# An antibody Fv against a Planotetraspora silvatica WD40 repeat protein

A tryptophan with leucines nearby marks this site on a WD40 repeat domain-containing protein from Planotetraspora silvatica. The target sequence may be just one domain of the protein. All structures and binding outcomes here come from computation, not measurement.

Target: MARATLTGHIDGVAAVVFRPDGTVLATVCRDRTARLWDVRSPYTPRPLGILEGHTDWIRGVAFSPDGIALATTSGDKAVRLWDVRSPNRPQQLAALKGHSAWVWGVAFSPDGTTLATAGGDNIVRLWRAAEGG

Starting Fv: VH: QVQLVQSGAEVKKPGSSVKVSCKASGGTLSMYAISWVRQAPGQGLEWMGGIIIVADEINYAQKFQGRVTITADESTSTAYMELSSLRSEDTAVYYCARKPILPSGYTGEVWGQGTTVTVSS VL: QSVLTQPPSVSEAPRQRVTISCSGSSSNIGGYDVNWYQQLPGKAPKLLIYYDDERISGVSDRFSGSKSGTSASLAISGLQSEDEADYYCAAKDSSLNAYVFGGGTQLTVL

Co-folded model of the target and the binder:
């Protein structure tokens, strides 16, 4: 059975992740963009918003557990946070500083209160995003 | 629970400066936006500026550009707002507010009790 | 003088419904989420509604927010005397590169 191909990135795609509800895909790329895609239809995926702001390759990506925030990590040493409640018009929330080298990995804790980032500075940083409940 | 505890009331002369502190008791300033909002007697709320420490990002409302300085000390979980060249119309209650930078954390928005600054000659 | 325009006051009888309007532009309400704040006399503001229409935990379902185009509304049904307060809409504004509060609306329960 033929499967859909998502095109638009102009360099190597480094990572993909589904939003927890399975209807949106995030892709991150060496072209310094992240992209959101409507994947509710397996035959006709649609491009949604483009996330611009990183100045180097994007390496890592994660959705928050509730699916309304996205984190991206990059060779520009930043961790960027995005409001993706409306994935056709994503909004930048902040660019976190603190890593002194490439930031490779990123993950949210299951309750969404903590963000972990892993850098080429040999540091894992924990960012407390909310007081836990 | 986290509380924002602000410094006490101040009486100032025109032309002087005031620095109001805002301490996050039982919490942190990390991963939060800290805003300063003032309210003159009988008037509405007026956003003055804000800081996101982890992003090295500070923004000021145009009206206060050049007179307001917002800083923070993450090690003490304390934000500061300094307003210079005080005038009588700067008489107001000054609030700080801590807002999560992630959208899922809006239940964590907390306001300080307010600091009354009176500018009189 | 705020770019977000609210009526200065509204009043309504107990148990009735009142709507507080907030009128803006494409640079604020049209592009960004609207928050609503309640300020009781002598108290700091308290967030009631965020993301245009989401209630903060513990806020009665008598409070509801909505947005259409560049206008937003806060509706309060089943009015009670403890609803007497000042109400502010707020949003980011891309032209001002700032957060903006509306001028505020004083609600009186008759």
């Amino acid at each position: 059975m033929a499967r859909a191909t998502l095109t638009g990135h102009i360099d190597g795609v480094a990572a993909v992740v589904f939003r927890p509800d399975g209807t949106v895909l995030a892709t991150v790329c060496r072209d310094r963009t992240a992209r959101l895609w409507d994947v509710r239809s397996p035959y006709t995926p649609r491009p949604l918003g483009i996330l611009e702001g990183h100045t180097d390759w994007i390496r890592g990506v994660a959705f928050s557990p509730d699916g309304i925030a996205l984190a991206t990590t990059s060779g520009d040493k930043a961790v960027r946070l995005w409001d993706v409640r409306s994935p056709n018009r994503p909004q930048q929330l902040a660019a976190l500083k603190g890593h002194s080298a490439w930031v490779w990995g990123v993950a949210f804790s299951p309750d969404g209160t903590t963000l972990a980032t892993a850098g080429g500075d040999n540091i894992v940083r924990l960012w407390r995003a909310a007081e836990g409940g | 629970q986290v509380q924002l505890v602000q410094s006490g009331a101040e009486v100032k002369k025109p032309g002087s400066s005031v620095k109001v502190s805002c301490k996050a008791s039982g919490g942190t300033l990390s991963m939060y936006a800290i805003s300063w909002v003032r309210q003159a007697p009988g008037q509405g709320l007026e956003w003055m500026g804000g800081i996101i420490i982890v992003a090295d990002e500070i923004n000021y409302a145009q009206k206060f550009q050049g007179r307001v300085t917002i800083t923070a000390d993450e090690s003490t979980s304390t934000a500061y707002m300094e307003l210079s060249s005080l005038r009588s119309e700067d008489t107001a209650v000054y609030y700080c507010a801590r807002k999560p930078i992630l959208p899922s954390g809006y239940t964590g928005e907390v306001w300080g009790q307010g600091t009354t600054v009176t500018v009189s000659s | 003088q705020s770019v977000l325009t609210q009526p200065p006051s509204v009043s309504e009888a107990p148990r009735q419904r009142v709507t507080i309007s907030c009128s803006g532009s494409s640079s604020n309400i049209g592009g960004y989420d609207v928050n609503w704040y309640q300020q009781l006399p002598g108290k700091a503001p308290k967030l009631l509604i965020y993301y245009d229409d989401e209630r903060i935990s513990g806020v009665s379902d008598r409070f509801s927010g909505s947005k259409s185009g560049t206008s937003a509304s806060l509706a309060i049904s089943g009015l009670q005397s403890e609803d007497e307060a000042d109400y502010y809409c707020a949003a980011k504004d891309s032209s001002l590169n700032a957060y903006v509060f509306g001028g505020g609306t004083q609600l009186t329960v008759l």

HC and LC denote the binder's heavy and light chains, each numbered sequentially. Every step makes replacements in the working design, the best predicted binder so far.

## The HC loops on the target strands

The first step is HC L102F, in CDR-H3, where leucine rests against target Leu81, Phe108 and Ala129. On a quick pass, it seems to hurt predicted binding. The phenylalanine keeps Leu81 but trades the other partners for target Thr113 and Thr114, suggesting that the ring fits this hydrophobic spot poorly. Leucine stays.

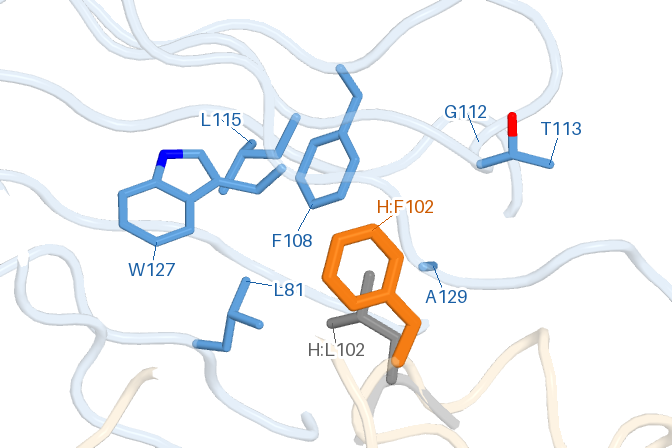
HC L102F near target Leu81, Phe108 and Ala129, with the old side chain gray, the new one orange and target residues blue. Here and below, any dashes link polar atoms that lie close in one sampled model; the text goes by what most predictions agree on, which may be fewer bonds.

Next come HC A55L and HC S104G together. Ala55, in CDR-H2, grazes target Ala94, Ala95 and Lys97, while Ser104, in CDR-H3, lies against target Ile68. What the pair does is sharply reduce predicted binding, and it is dropped. No reliable bound structure emerges. Leucine may crowd the strand or glycine may loosen the loop, but neither can be singled out.

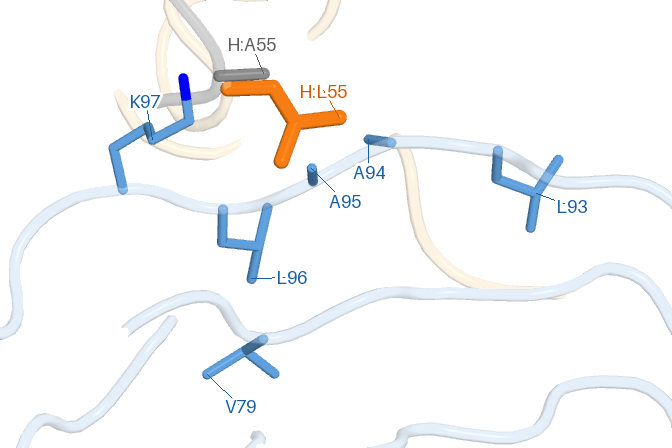
HC A55L, overlaid on the earlier design's pose, near target Ala94, Ala95 and Lys97.

## The target arginines and CDR-L1

This step combines HC S30E in CDR-H1 with LC Y51F in CDR-L2. Ser30 only brushes target Arg128, and Tyr51 leans on target Arg85. Compared with the working design, the pair produces tighter predicted binding. Glu30 forms a salt bridge with target Arg125, and Phe51 still meets Arg85. The new charge pair is a plausible cause, though neither replacement is tested alone. Both carry forward.

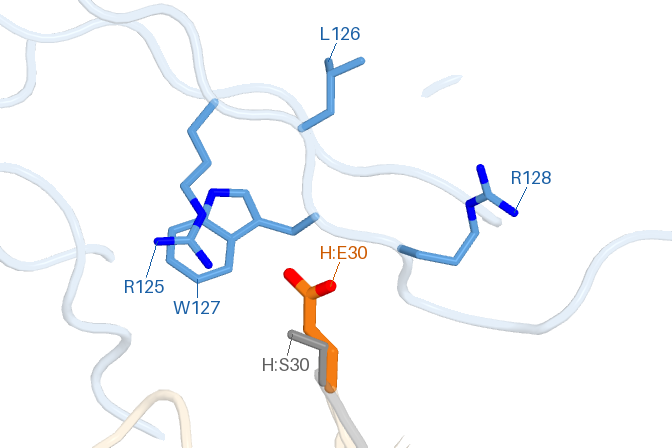
HC S30E near target Arg125 and Arg128.

LC G30R replaces a CDR-L1 glycine that has no stable contact with the target. The variant's predicted binding is judged about equivalent. Arginine finds no partner either, which probably explains the result, although LC Tyr32 loses touch with target Gln91. Glycine stays.

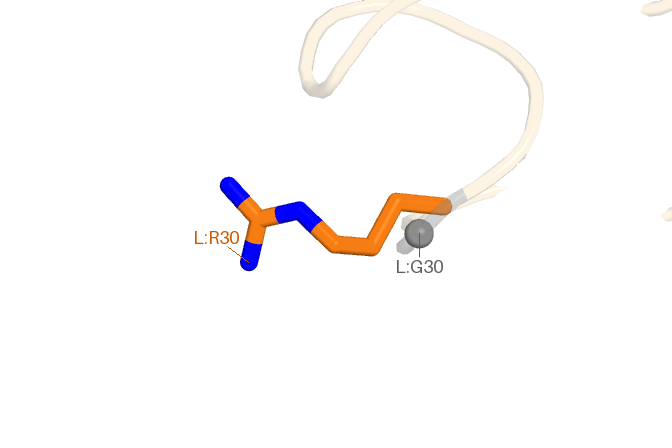
LC G30R, with no target residue close enough to draw.

LC D33E lengthens a CDR-L1 aspartate that forms a salt bridge with target Arg85 while sitting near the like-charged target Asp83. This seems to hurt modelled binding. Glutamate remains near Asp83 but loses the bridge, so charge alone appears insufficient without the matching reach. HC Ser104 also leaves target Ile68. Aspartate is kept.

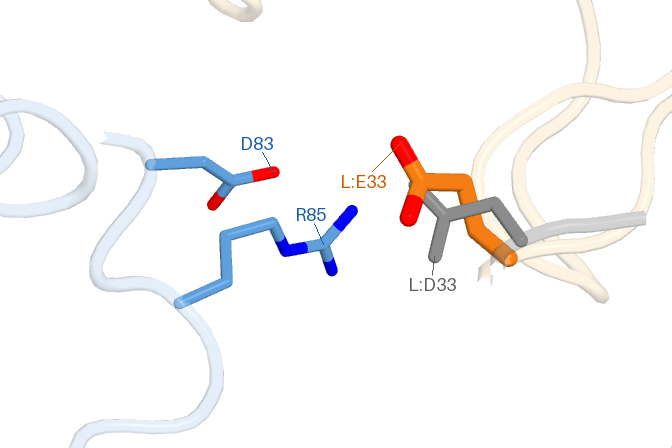
LC D33E near target Asp83 and Arg85.

## CDR-H3, CDR-H1 and the target's C-terminal end

HC G105F puts a ring on a CDR-H3 position that makes no lasting contact. Its effect is to boost predicted binding. Phe105 lies across target Gly112, Thr113, Ala129 and Ala130, small residues that probably leave room for a flat hydrophobic group. HC Ile101 also gains target Ala94, and HC Ser104 swaps Ile68 for a hydrogen bond to target Asp66. Phe105 joins the working design.

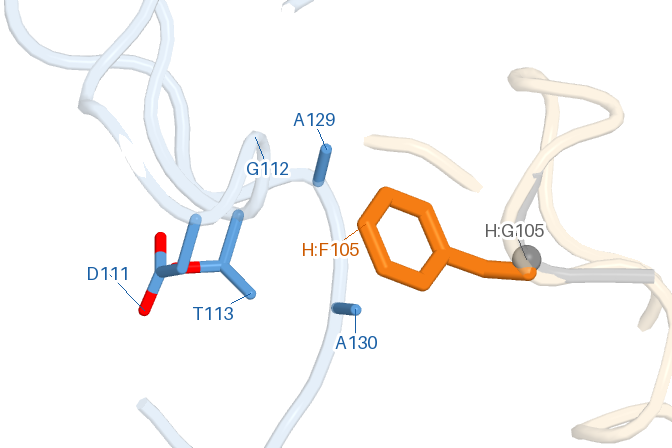
HC G105F near target Gly112, Thr113, Ala129 and Ala130.

HC Y32H and HC G108R arrive together. Tyr32, in CDR-H1, hydrogen-bonds to target Glu131, while Gly108, in CDR-H3, has no regular partner. Against the working design, they give tighter computed binding. His32 only skims target Arg128 through Glu131, but Arg108 rests on Ala130 and hydrogen-bonds to the Glu131 backbone.

Elsewhere, HC Glu30 bonds to the target Arg128 backbone, HC Met31 reaches target Leu115, and HC Ile101 reaches target Leu93. The gain may reflect closer seating overall and cannot be assigned to either replacement. Both carry forward.

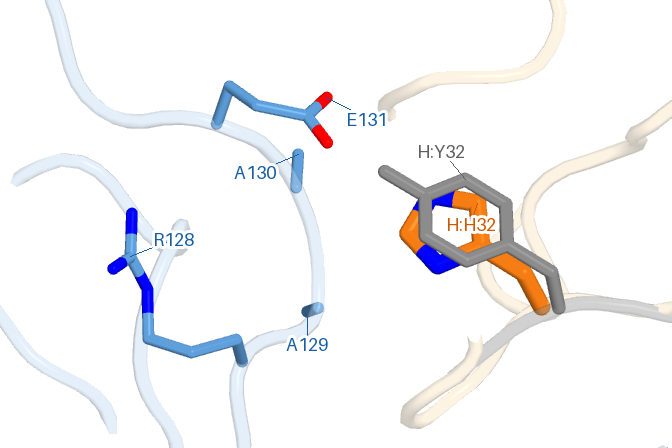
HC Y32H near target Arg128, Ala129, Ala130 and Glu131.

## The patch around target Trp127

HC M31K replaces the CDR-H1 methionine that nestles among target Leu81, Leu96, Leu115, Trp127, Arg128 and Ala129. Its predicted binding is judged far worse. Lysine keeps only Arg128, probably because burying a charge among hydrophobic groups is costly. HC Glu30 loses its bonds to target Arg125 and Arg128, and HC Phe105 loses Ala129. Methionine stays.

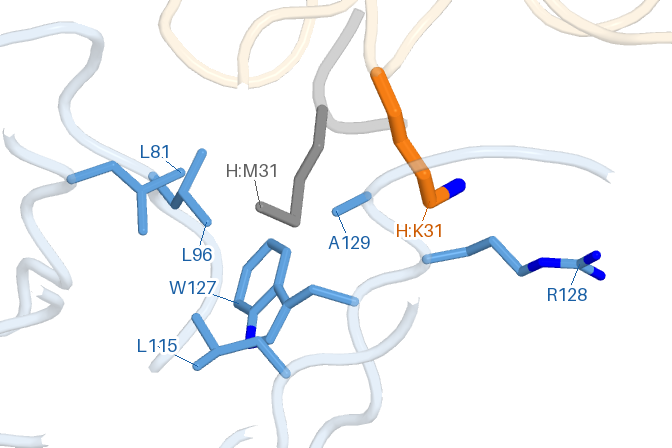
HC M31K near target Leu81, Leu96, Leu115 and Trp127.

HC M31F offers the same patch an aromatic ring in place of methionine. It seems to hurt predicted binding. Phenylalanine keeps most of the contacts but misses target Leu115, and Glu30 and Phe105 suffer the same losses as with lysine. The patch apparently needs a flexible shape as well as hydrophobicity, so Met31 remains.

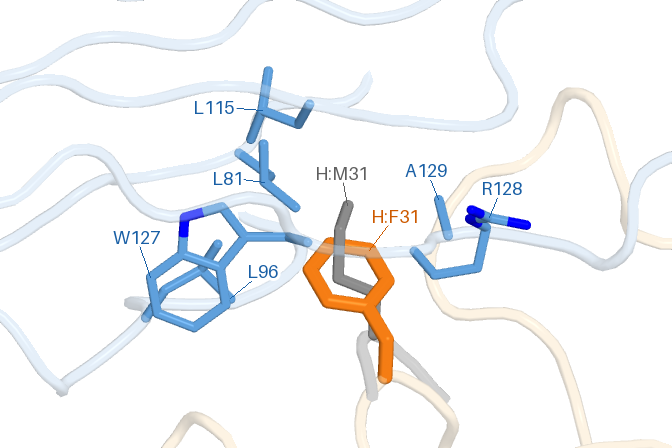
HC M31F near target Leu96, Leu115 and Trp127.

## The polar rim and the CDR-H3 loop

LC Y32F removes the hydroxyl from a CDR-L1 tyrosine lying against target Gln91. This basically leaves predicted binding as it was. Phenylalanine makes the same contact, suggesting that the hydroxyl adds little. The working design keeps tyrosine.

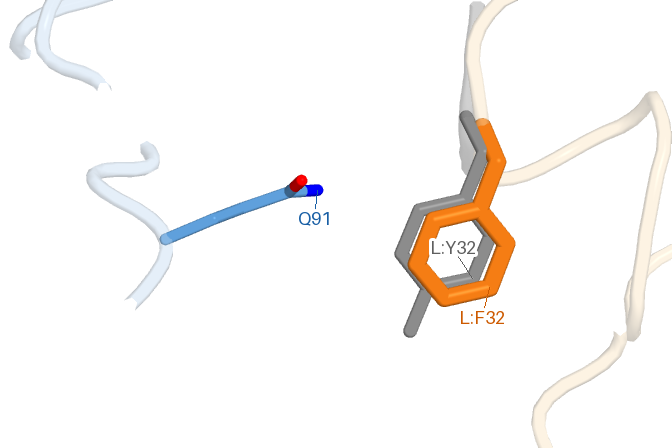
LC Y32F near target Gln91.

HC R98S and LC D33Q each remove a charge. Arg98, at the base of CDR-H3, forms a salt bridge with target Glu131, as Asp33 does with target Arg85. Together they produce looser modelled binding than the working design. Ser98 has no stable contact, and Gln33 merely grazes target Asp83. Losing both bridges is the likely cause, with their shares unknown. Neither replacement is kept.

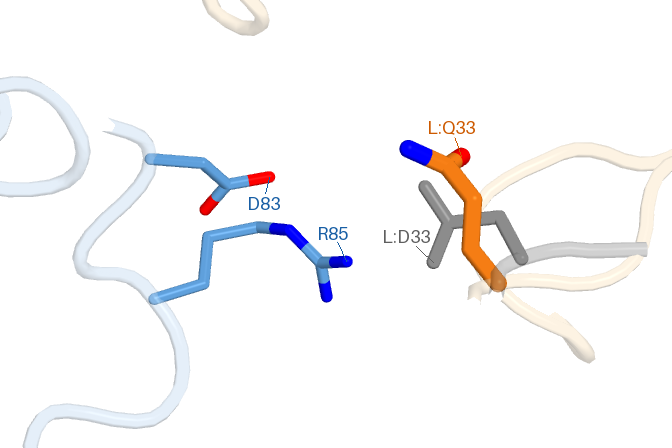
LC D33Q near target Asp83 and Arg85.

The next step pairs HC F105Y with LC Y32E. Phe105 covers target Gly112, Thr113, Ala129 and Ala130, and Tyr32 rests on target Gln91. The variant's predicted binding is judged worse. Tyr105 keeps its packing and adds hydrogen bonds to the target backbone at Asp111, Gly112 and Thr113, while Glu32 hardly reaches Gln91. Losing the LC ring may outweigh those bonds, or burying the new hydroxyl may itself be costly. Both are set aside.

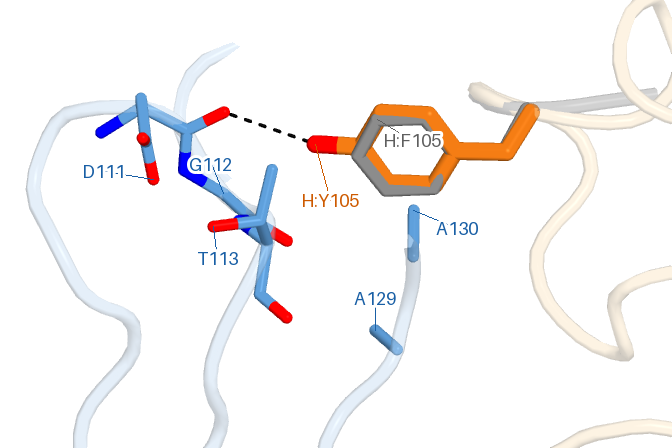
HC F105Y near target Asp111, Gly112 and Thr113.

HC S104Y and HC R108T both alter CDR-H3. Ser104 hydrogen-bonds to target Asp66, and Arg108 holds target Ala130 and the Glu131 backbone. The pair seems to hurt computed binding and is not adopted. Tyr104 touches Asp66 without the bond, Thr108 makes no lasting contact, and HC Met31 loses target Leu81. Any of these losses could contribute.

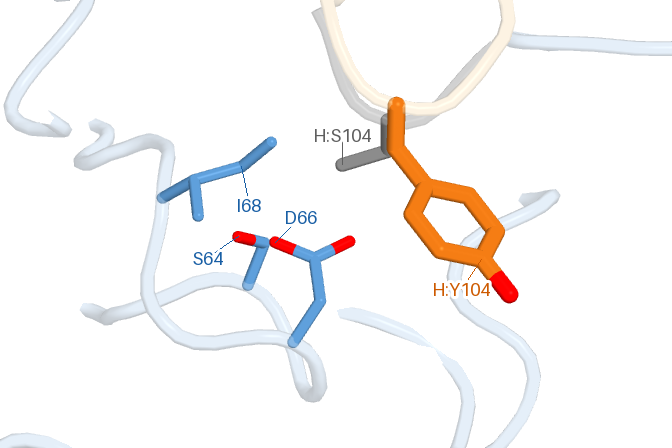
HC S104Y near target Ser64, Asp66 and Ile68.

LC D33N substitutes a neutral amide of similar size for the aspartate between target Asp83 and Arg85. What it does is reduce predicted binding. Asn33 escapes the repulsion from Asp83 but only brushes Arg85, and a new salt bridge from HC Glu30 to target Arg128 does not make up the difference. Together with the glutamate result, this suggests that the position needs both negative charge and short reach. Aspartate stays.

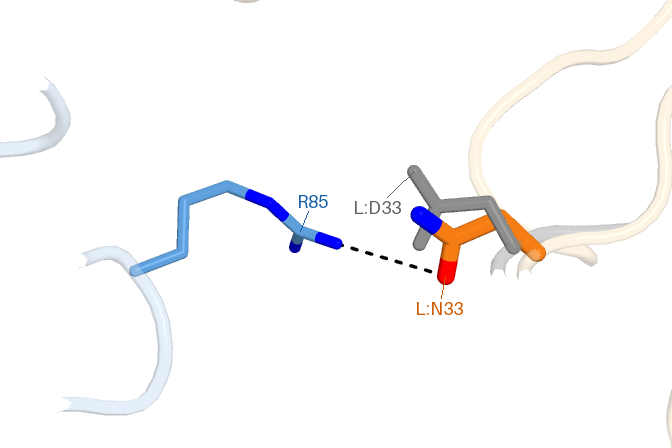
LC D33N near target Arg85.

## The whole interface

The best design carries HC S30E, Y32H, G105F and G108R with LC Y51F. It is predicted to bind far better than the start, and its interface is modelled with confidence.

Final Fv: VH: QVQLVQSGAEVKKPGSSVKVSCKASGGTLEMHAISWVRQAPGQGLEWMGGIIIVADEINYAQKFQGRVTITADESTSTAYMELSSLRSEDTAVYYCARKPILPSFYTREVWGQGTTVTVSS VL: QSVLTQPPSVSEAPRQRVTISCSGSSSNIGGYDVNWYQQLPGKAPKLLIYFDDERISGVSDRFSGSKSGTSASLAISGLQSEDEADYYCAAKDSSLNAYVFGGGTQLTVL

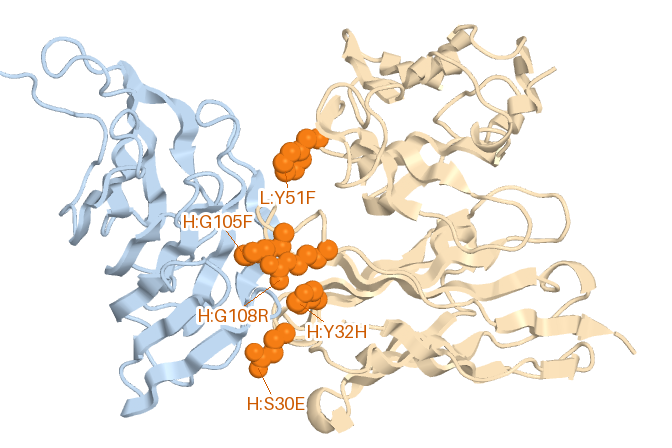
The final complex, with the target pale blue, the binder pale orange and side chains that differ from the start as orange spheres.

At the center, the predictions favor flexible, nonaromatic hydrophobic side chains: HC Met31 by target Trp127 and its neighboring leucines, and HC Leu102 by target Leu81 and Phe108. An aromatic ring suits HC 105, over the small residues of the target's loops.

Around the edge, they favor short, acidic LC Asp33 at target Arg85. With less direct evidence, they also favor HC Glu30 at target Arg125, HC Arg98 and Arg108 at target Glu131, and a ring at LC 32 against target Gln91.

They argue against positive charge at HC 31, phenylalanine at HC 31 or 102, lengthening or neutralizing LC Asp33, and combining HC A55L with S104G.